Interviewer: The target is an SPX domain-containing protein from Spizellomyces: MKFAQHLQEKRHTPWLQYYTDYKELKKVLKRLEKEHKTHSQTFPILDSLPPATRFTHKAIQDEFFNQLEQEVDKVEWFYLVILEKVQKQCQEVMANWFWATHHRPHHAHHQDTAPSPPPSLISHHLHNLLTTITRMQANFLPLNRLAIAKILKKHDKLESTHGGAATKQAMVERIRQHRRFWDADELNKVAADVKSFRWELNKARIRLESDSVL

The starting design is a 66-residue minibinder: MKELLEELKKNFENVSEEKRKEVKKYYDRAVEVIESRGIKEDDPLARIFLRYMNRNLSDEEFERLL

The two are predicted to dock like this:
Amino acid sequence: MKFAQHLQEKRHTPWLQYYTDYKELKKVLKRLEKEHKTHSQTFPILDSLPPATRFTHKAIQDEFFNQLEQEVDKVEWFYLVILEKVQKQCQEVMANWFWATHHRPHHAHHQDTAPSPPPSLISHHLHNLLTTITRMQANFLPLNRLAIAKILKKHDKLESTHGGAATKQAMVERIRQHRRFWDADELNKVAADVKSFRWELNKARIRLESDSVL
Amino acid sequence: MKELLEELKKNFENVSEEKRKEVKKYYDRAVEVIESRGIKEDDPLARIFLRYMNRNLSDEEFERLL
């Protein structure tokens, strides 16, 4: 089974348009491979020259890296969109719960402005929040990192056969340094806070249930 | 927790006006509850919430990502 088929089978359907388009990048590499084969068959004596000396090779190589950068930009944009949404939802859930459990005005002037959400609604919102975070951490981000690493490896393998330079390590390091989605530190911190908050809520609920059994 | 609340007040004053308007509701709720209620200094849920809010307000780089 090919890597492209693996990616298609694993992608989260509502987010399909935001994943790295591995197949389109692969098509550009197939054109680069065809350029090498055509050159070797047409000019076998000149095949010892570096591929960078050929204008046709440079044009296809430039197209590949330009399309890769567009895909990286798309992935980064979607990561930041989801991160902002998750951050706002996390703040809202925690603040609403905190307010509902620690601030209870019992005079009529405040009775209609800040209704306490039921415990099942808070649990539902926490579940939905963690589901979104987990899909990012376990699916969207790993699949995109893998697709980018694999297409760069495929590029470098093709180019090394014909005397070209390896690019993967430098490109991955550049992405890691300039794109937040690669390490996803911000999302990981939100995930830790949400999990800790849920853990402490569960501990508090269990303690109250234990005390009432006596 | 007093330290986290003082940090929160400082961060709230230092963020952009757009961010301040966005979080004001949650900021006001936090300050009112903590200052007017006898919340335990080691309350783990209050500390998680304050730590979360402080990180959210100190990370203005996120604001620049459109």
């Amino acid at each position: 089974m090919k890597f492209a088929q693996h990616l298609q089978e694993k992608r989260h359907t509502p987010w399909l348009q935001y994943y790295t388009d591995y197949k389109e990048l692969k098509k550009v590499l197939k054109r680069l491979e065809k350029e090498h084969k055509t050159h070797s068959q047409t000019f076998p004596i000149l095949d010892s020259l570096p591929p960078a000396t050929r204008f046709t090779h440079k044009a296809i190589q430039d197209e590949f890296f330009n399309q890769l950068e567009q895909e990286v930009d798309k992935v980064e944009w979607f990561y930041l969109v989801i991160l902002e949404k998750v951050q706002k939802q996390c703040q809202e859930v925690m603040a609403n719960w905190f307010w509902a459990t620690h601030h209870r005005p019992h005079h009529a002037h405040h009775q209609d402005t800040a209704p306490s959400p039921p415990p099942s609604l808070i649990s539902h919102h926490l579940h939905n929040l963690l589901t979104t975070i987990t899909r990012m951490q376990a699916n969207f981000l790993p699949l995109n990192r893998l697709a980018i690493a694999k297409i760069l490896k495929k590029h470098d393998k093709l180019e090394s056969t014909h005397g070209g330079a390896a690019t993967k390590q430098a490109m991955v390091e550049r992405i890691r340094q300039h794109r937040r989605f690669w390490d996803a530190d911000e999302l990981n911190k939100v995930a830790a806070d949400v999990k800790s908050f849920r853990w402490e809520l569960n501990k508090a609920r269990i303690r109250l249930e234990s005390d009432s059994v006596l | 927790m007093k330290e986290l609340l003082e940090e929160l007040k400082k961060n709230f004053e230092n963020v952009s006006e757009e961010k301040r308007k966005e979080v004001k509701k949650y900021y006001d709720r936090a300050v009112e509850v903590i200052e007017s209620r006898g919340i335990k200094e080691d309350d783990p849920l209050a500390r998680i919430f304050l730590r979360y809010m402080n990180r959210n307000l100190s990370d203005e780089e996120f604001e620049r990502l459109l």

Where do they meet?

Designer: The binder's second and third helices lie against a mostly helical site, spanning roughly target residues 76 to 103 and 180 to 204. All structures and binding outcomes here are computed, not measured. Each round is compared with the parent, the best design so far.

Interviewer: What happens with Ile34Tyr/Phe49His/Glu61Asp?

Designer: It ranks worse, with no reliable binding pose. In the parent, Ile34 and Phe49 both touch the target's Phe98, and Phe49 also covers Met94 and Ala95. Polar histidine may suit that greasy patch poorly.

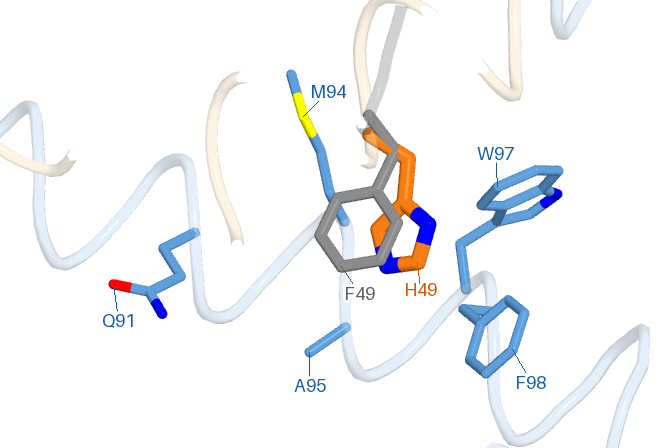
Phe49His near target Met94, Ala95 and Phe98, with the old side chain gray, the new orange and target residues blue. These views use one predicted model apiece and draw its polar contacts as dashes; the text goes by what most predictions agree on, which may be fewer bonds.

Interviewer: And Glu17Pro/Tyr52Phe/Asp59Gln?

Designer: This ranks better and becomes the parent. On helix 3, Phe52 gives up tyrosine's hydrogen bond to the target's Gln87 backbone and its contacts with Val190 and Asp193, but still rests against Gln87, Cys90, Gln91 and Met94. The hydroxyl thus seems dispensable. Gln59 newly reaches the target's Glu186, while Pro17 stays off the interface.

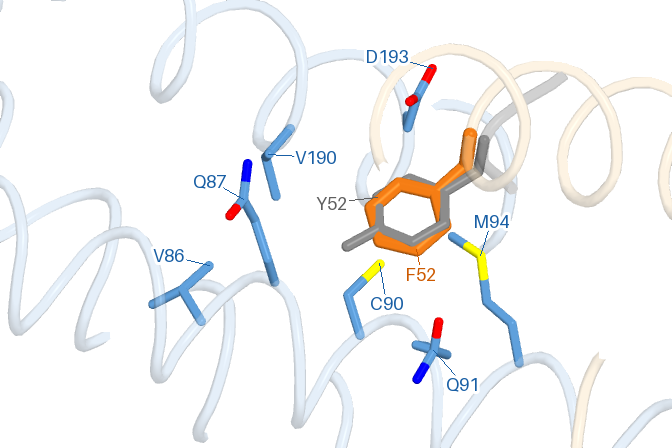
Tyr52Phe among target Gln87, Cys90, Gln91 and Met94.

Interviewer: What about Leu45Tyr/Arg55Glu/Asn56His?

Designer: It scores far below the parent, and its placement is uncertain. Leu45 had sat against the target's Trp97, Phe197, Glu200 and Leu201. Arg55 had formed a salt bridge with the target's Asp193, which glutamate would probably repel.

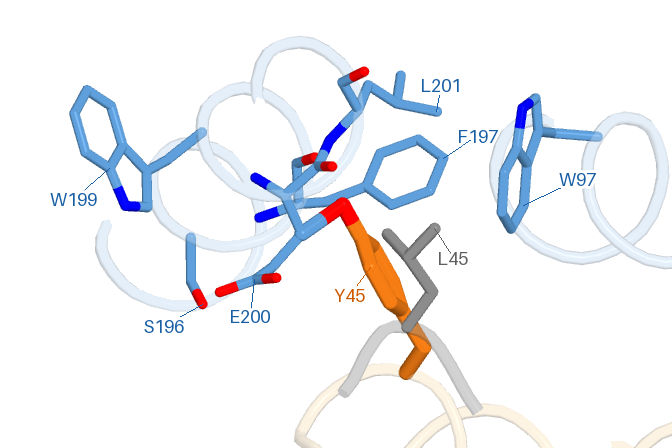
Leu45Tyr near target Trp97, Phe197 and Leu201.

Interviewer: How does Val15Ala/Leu45Phe/Asn56His fare?

Designer: It is predicted to boost binding and is carried forward. Phe45 keeps leucine's partners, and its ring plausibly fits the target's aromatic Trp97 and Phe197 well. His56 settles against the target's Gln87, which asparagine only grazed, and Ala15 makes no lasting contact. Since His56 appears here too, it is unlikely to explain the previous loss alone.

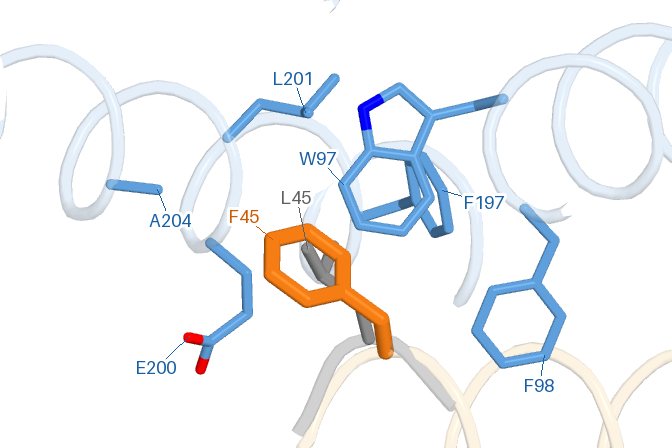
Leu45Phe beside target Trp97, Phe197 and Leu201.

Interviewer: Next, Pro44Lys/Arg55Gly/Leu65Ser?

Designer: That ranks far worse, without a dependable pose. The parent's Pro44 touches the target's Glu200, and Leu65 touches Trp77 and Leu80. Serine offers little hydrophobic surface, while glycine cannot bridge to Asp193 and tends to destabilize helices.

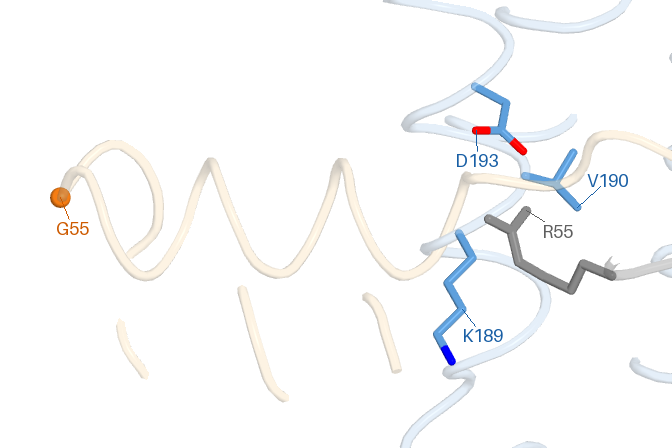
Arg55Gly, overlaid on the earlier pose, near target Lys189 and Asp193.

Interviewer: And Arg29Ile/Glu32Met/Pro44His?

Designer: The variant scores below the parent. On helix 2, Ile29 and Met32 still lean on the target's Trp99, and His44 still meets Glu200. Arginine's hydrogen bond to the target's Asn96 disappears, which may contribute.

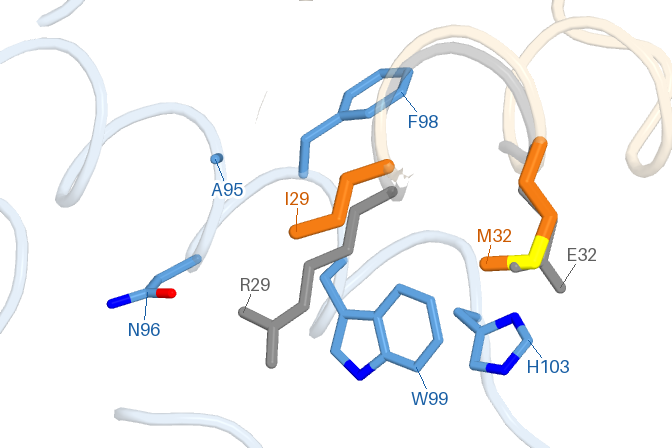
Arg29Ile/Glu32Met around target Asn96 and Trp99.

Interviewer: What does Val23Leu/Ile48Val/Arg55Ile do?

Designer: It is predicted to diminish binding greatly, and no trustworthy pose emerges. Val23 only brushed the target, but Ile48 lay across its Met94, Asp193, Ser196 and Phe197, where valine has less reach. Isoleucine at 55 again removes the charge facing Asp193.

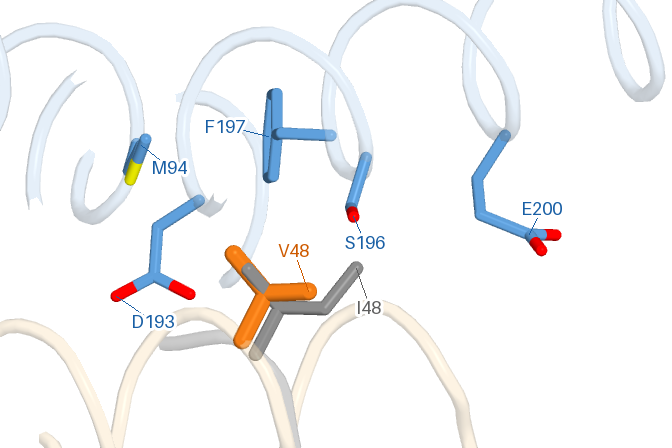
Ile48Val near target Met94, Ser196 and Phe197.

Interviewer: How about Tyr26Arg/Ala46Glu/Phe52Tyr?

Designer: It ranks far worse, with the arrangement unresolved. Tyr52 was tolerated in the starting design, so the other substitutions are likelier causes. Arg26 replaces a ring spread over the target's Gln91, Glu92 and Ala95, and Glu46 brings bulk and charge where alanine sat against Phe98.

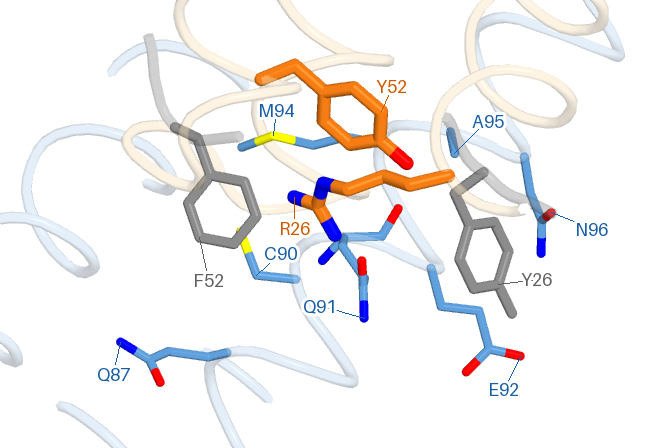
Phe52Tyr and Tyr26Arg, overlaid on the earlier pose, near target Gln91, Met94 and Ala95.

Interviewer: And Glu32Gln/Val33Ile/Arg64Glu?

Designer: This scores above the parent and replaces it. Gln32 stays on the target's Trp99. Ile33 reaches Phe98 as well as Trp99 and His102, so its extra carbon may fill out this aromatic patch. In the tail, Glu64 gains contact with the target's Leu80, though it lies near the like-charged Glu76. No substitution can be credited alone.

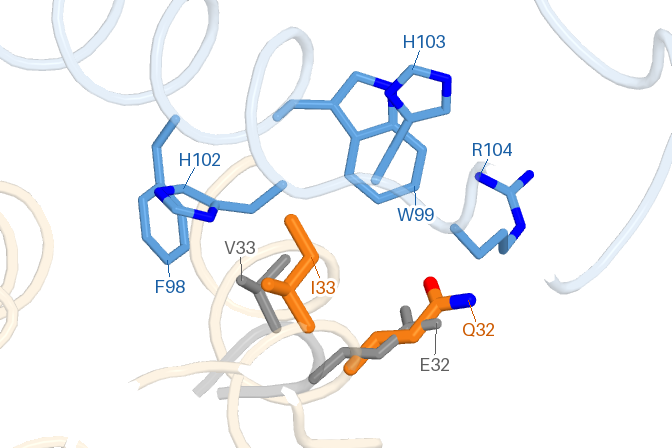
Val33Ile/Glu32Gln beside target Phe98, Trp99 and His102.

Interviewer: What comes of Glu22Ser/Pro44Arg/Met53Gln?

Designer: It is predicted to bind far more weakly, and the pose is doubtful. Glu22 had rested on the target's Lys88, and Met53 on Gln91. Serine is short and uncharged, while losing Pro44 might disturb the start of helix 3.

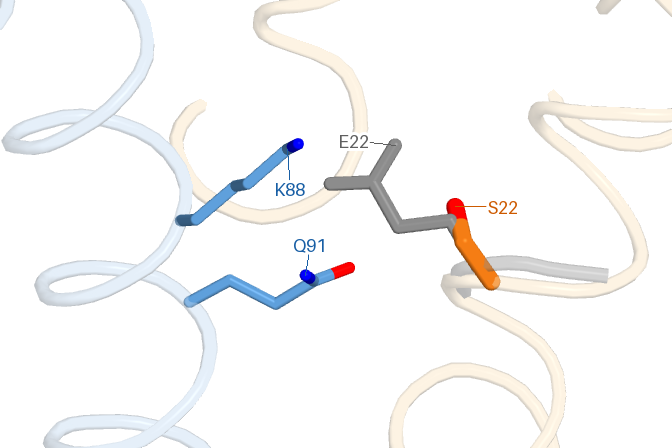
Glu22Ser, overlaid on the earlier pose, near target Lys88 and Gln91.

Interviewer: And Arg29Met/Met53Gln/Glu60Pro?

Designer: It ranks worse. Met29 adds the target's Ala95 to its Trp99 contact, Gln53 hydrogen-bonds to Gln91, and Pro60 skims Arg180. However, the binder's Glu22 and Val23 lose their hold on Lys88 and Gln91, which may outweigh those gains.

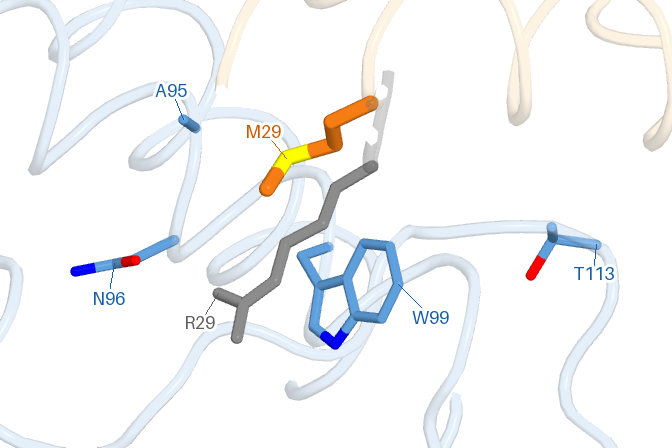
Arg29Met near target Ala95 and Trp99.

Interviewer: What about Glu22Lys/Arg29His/Ile33Phe?

Designer: That scores below the parent. His29 keeps the target's Trp99, but Phe33 loses His102, so more bulk brings no wider coverage. Lys22 no longer touches the target's Lys88, perhaps through repulsion, and the binder's Glu61 ends up near the like-charged Glu84.

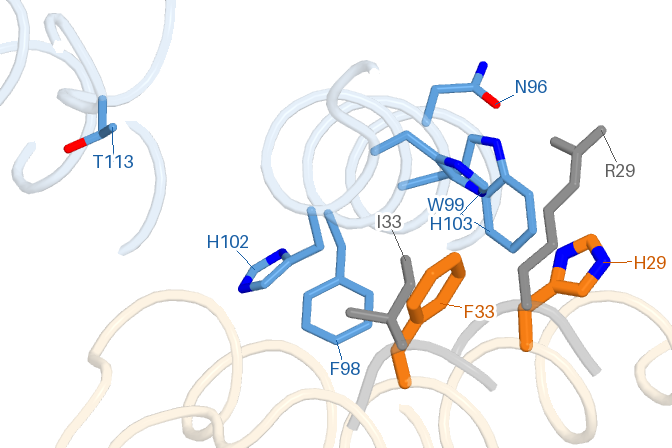
Ile33Phe and Arg29His near target Phe98, Trp99 and His102.

Interviewer: How does Glu7Gln/Arg29Met/Phe45Tyr do?

Designer: It ranks far worse. Gln7 is off the interface, and Met29 again adds the target's Ala95. Tyr45 hydrogen-bonds to the target's Glu200 backbone but loses Ala204, and the binder's Leu65 leaves Val81. A hydroxyl may sit badly in this hydrophobic spot, though these modest shifts hardly explain so large a drop.

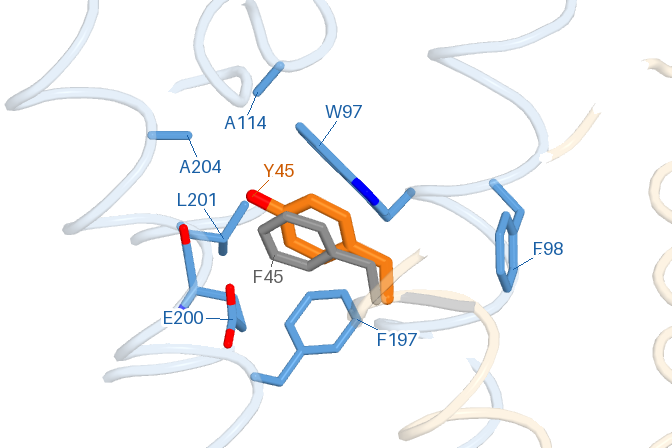
Phe45Tyr among target Trp97, Phe197, Glu200 and Ala204.

Interviewer: Then Glu22Asp/Val23Thr/Phe62Asn?

Designer: Binding is predicted to diminish, even though Asp22 forms a salt bridge with the target's Lys88. Thr23 now only grazes Gln91. In the tail, Phe62 covered the target's Leu80, Leu83 and Arg180, whereas small, polar Asn62 retains just Leu80. Lost hydrophobic contact is a plausible cost.

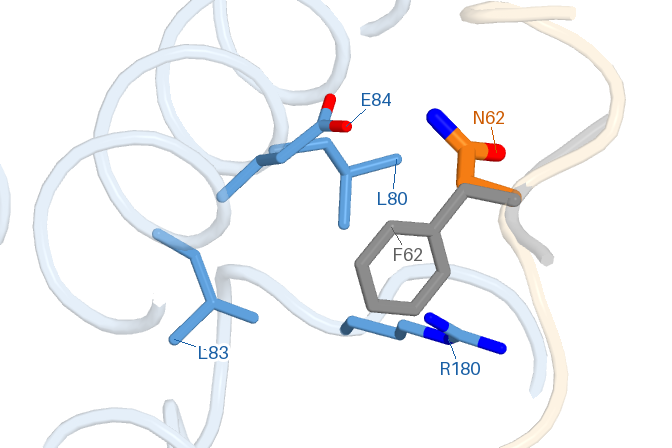
Phe62Asn near target Leu80, Leu83 and Arg180.

Interviewer: And Arg29Glu/Ile39Met/Phe52Met?

Designer: It scores far below the parent. Glu29 stays on the target's Trp99, and Met39 adds Phe98, though the binder's Ile34 loses it. Met52 keeps Cys90 and Met94 and reaches Asp193, but abandons Gln87 and Gln91, suggesting a flat ring fits better. New salt bridges from the binder's Lys19 and Glu22 do not rescue the design.

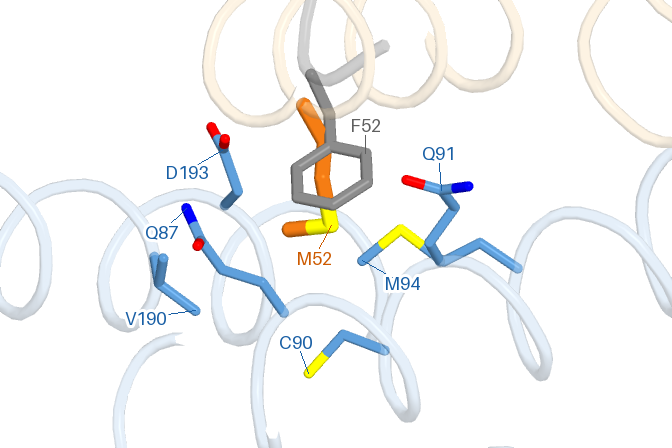
Phe52Met among target Gln87, Cys90, Gln91 and Met94.

Interviewer: What happens with Arg29Ile/Arg51Phe/Glu64Asp?

Designer: The design ranks far worse and cannot be placed reliably. In the parent, Arg29 touches the target's Trp99, Glu64 touches Leu80, and Arg51 forms a salt bridge with Asp193. Ile29 allowed a pose earlier, so losing that bridge is a stronger suspect.

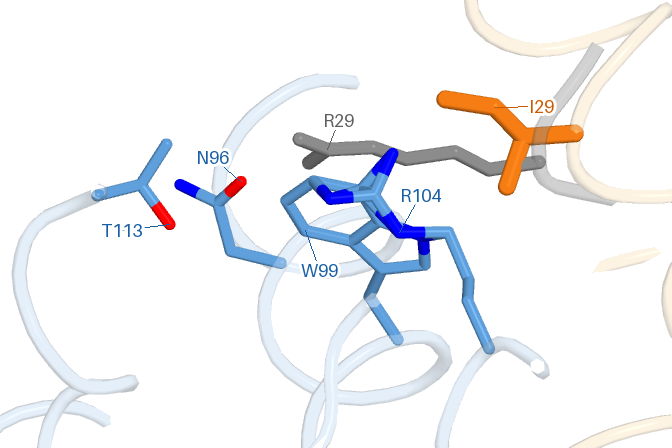
Arg29Ile near target Asn96 and Trp99.

Interviewer: And Val23Tyr/Phe49Tyr/Gln59Arg?

Designer: It is predicted to bind much more weakly. Tyr23 stays on the target's Gln91, and Tyr49 keeps phenylalanine's contacts while hydrogen-bonding to that glutamine. But Arg59 trades a hydrogen bond with the target's Gln87 for a place near positive Lys189, and the binder's Ile48 loses Met94 and Asp193. Repulsion and looser packing may both matter.

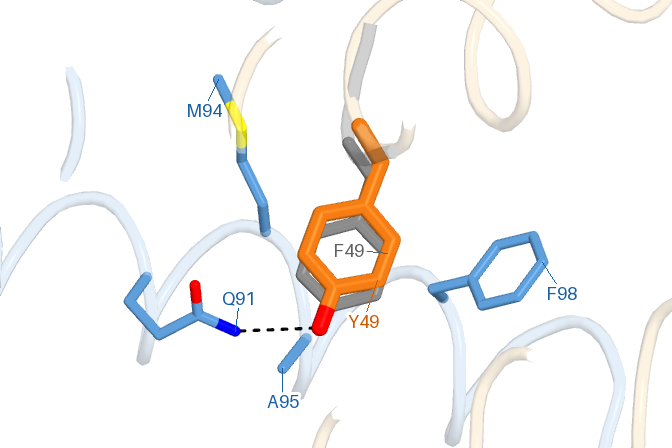
Phe49Tyr beside target Gln91, Met94 and Phe98.

Interviewer: What about Phe45Trp/Ile48Ser/Leu65Ile?

Designer: It ranks far worse, with no convincing pose. Tryptophan may crowd Phe45's place by the target's Trp97 and Phe197, while serine strips away Ile48's hydrophobic bulk. Ile65 reshapes a side chain that lay on the target's Leu80, Val81 and Glu84.

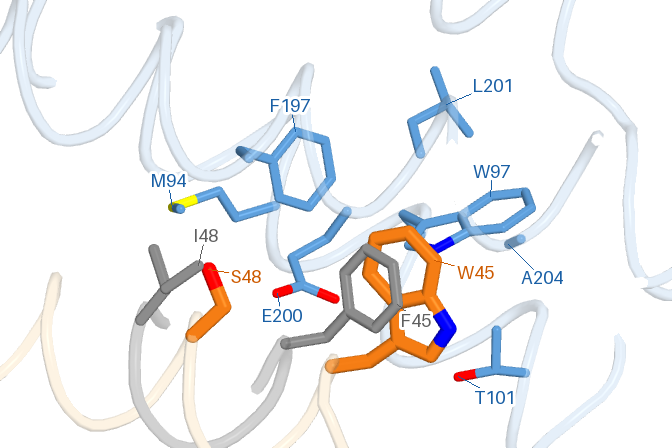
Phe45Trp/Ile48Ser near target Met94, Trp97 and Phe197.

Interviewer: Which design is best overall?

Designer: The one combining Glu17Pro/Tyr52Phe/Asp59Gln, Val15Ala/Leu45Phe/Asn56His and Glu32Gln/Val33Ile/Arg64Glu. It ranks far better than the start, with a confidently predicted interface: MKELLEELKKNFENASPEKRKEVKKYYDRAVQIIESRGIKEDDPFARIFLRFMNRHLSQEEFEELL

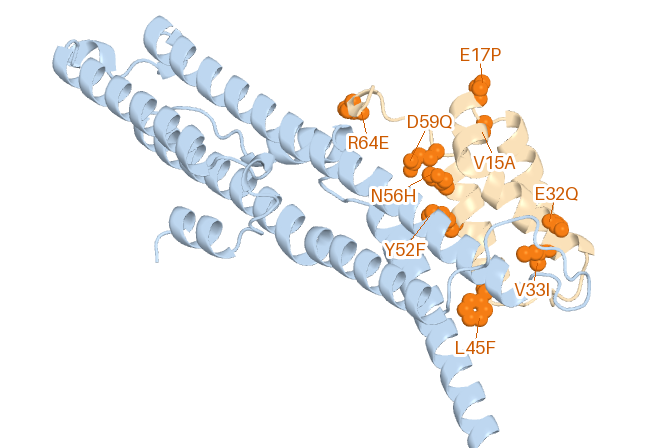
The final complex, target pale blue and binder pale orange, with side chains that differ from the start as orange spheres.

Interviewer: So what does this target want from a binder?

Designer: The predictions favor a hydrophobic face on helix 3: phenylalanine at 45, 49 and 52, isoleucine at 48 and small alanine at 46, covering the target's Met94, Trp97, Phe98 and Phe197. Beside it, they favor arginines at 51 and 55 paired with the target's Asp193. On helix 2, they favor Tyr26 over the target's Gln91 and Ala95, Arg29 on Trp99, and Ile33 among Phe98, Trp99 and His102. In the tail, they favor hydrophobic Phe62 and Leu65 around the target's Leu80.

They disfavor polar groups on that hydrophobic face, even ones that add a hydrogen bond, along with replacing Pro44 or those arginines, and placing positive charge near the target's Lys88 or Lys189. Because substitutions always come in groups, each preference remains an inference.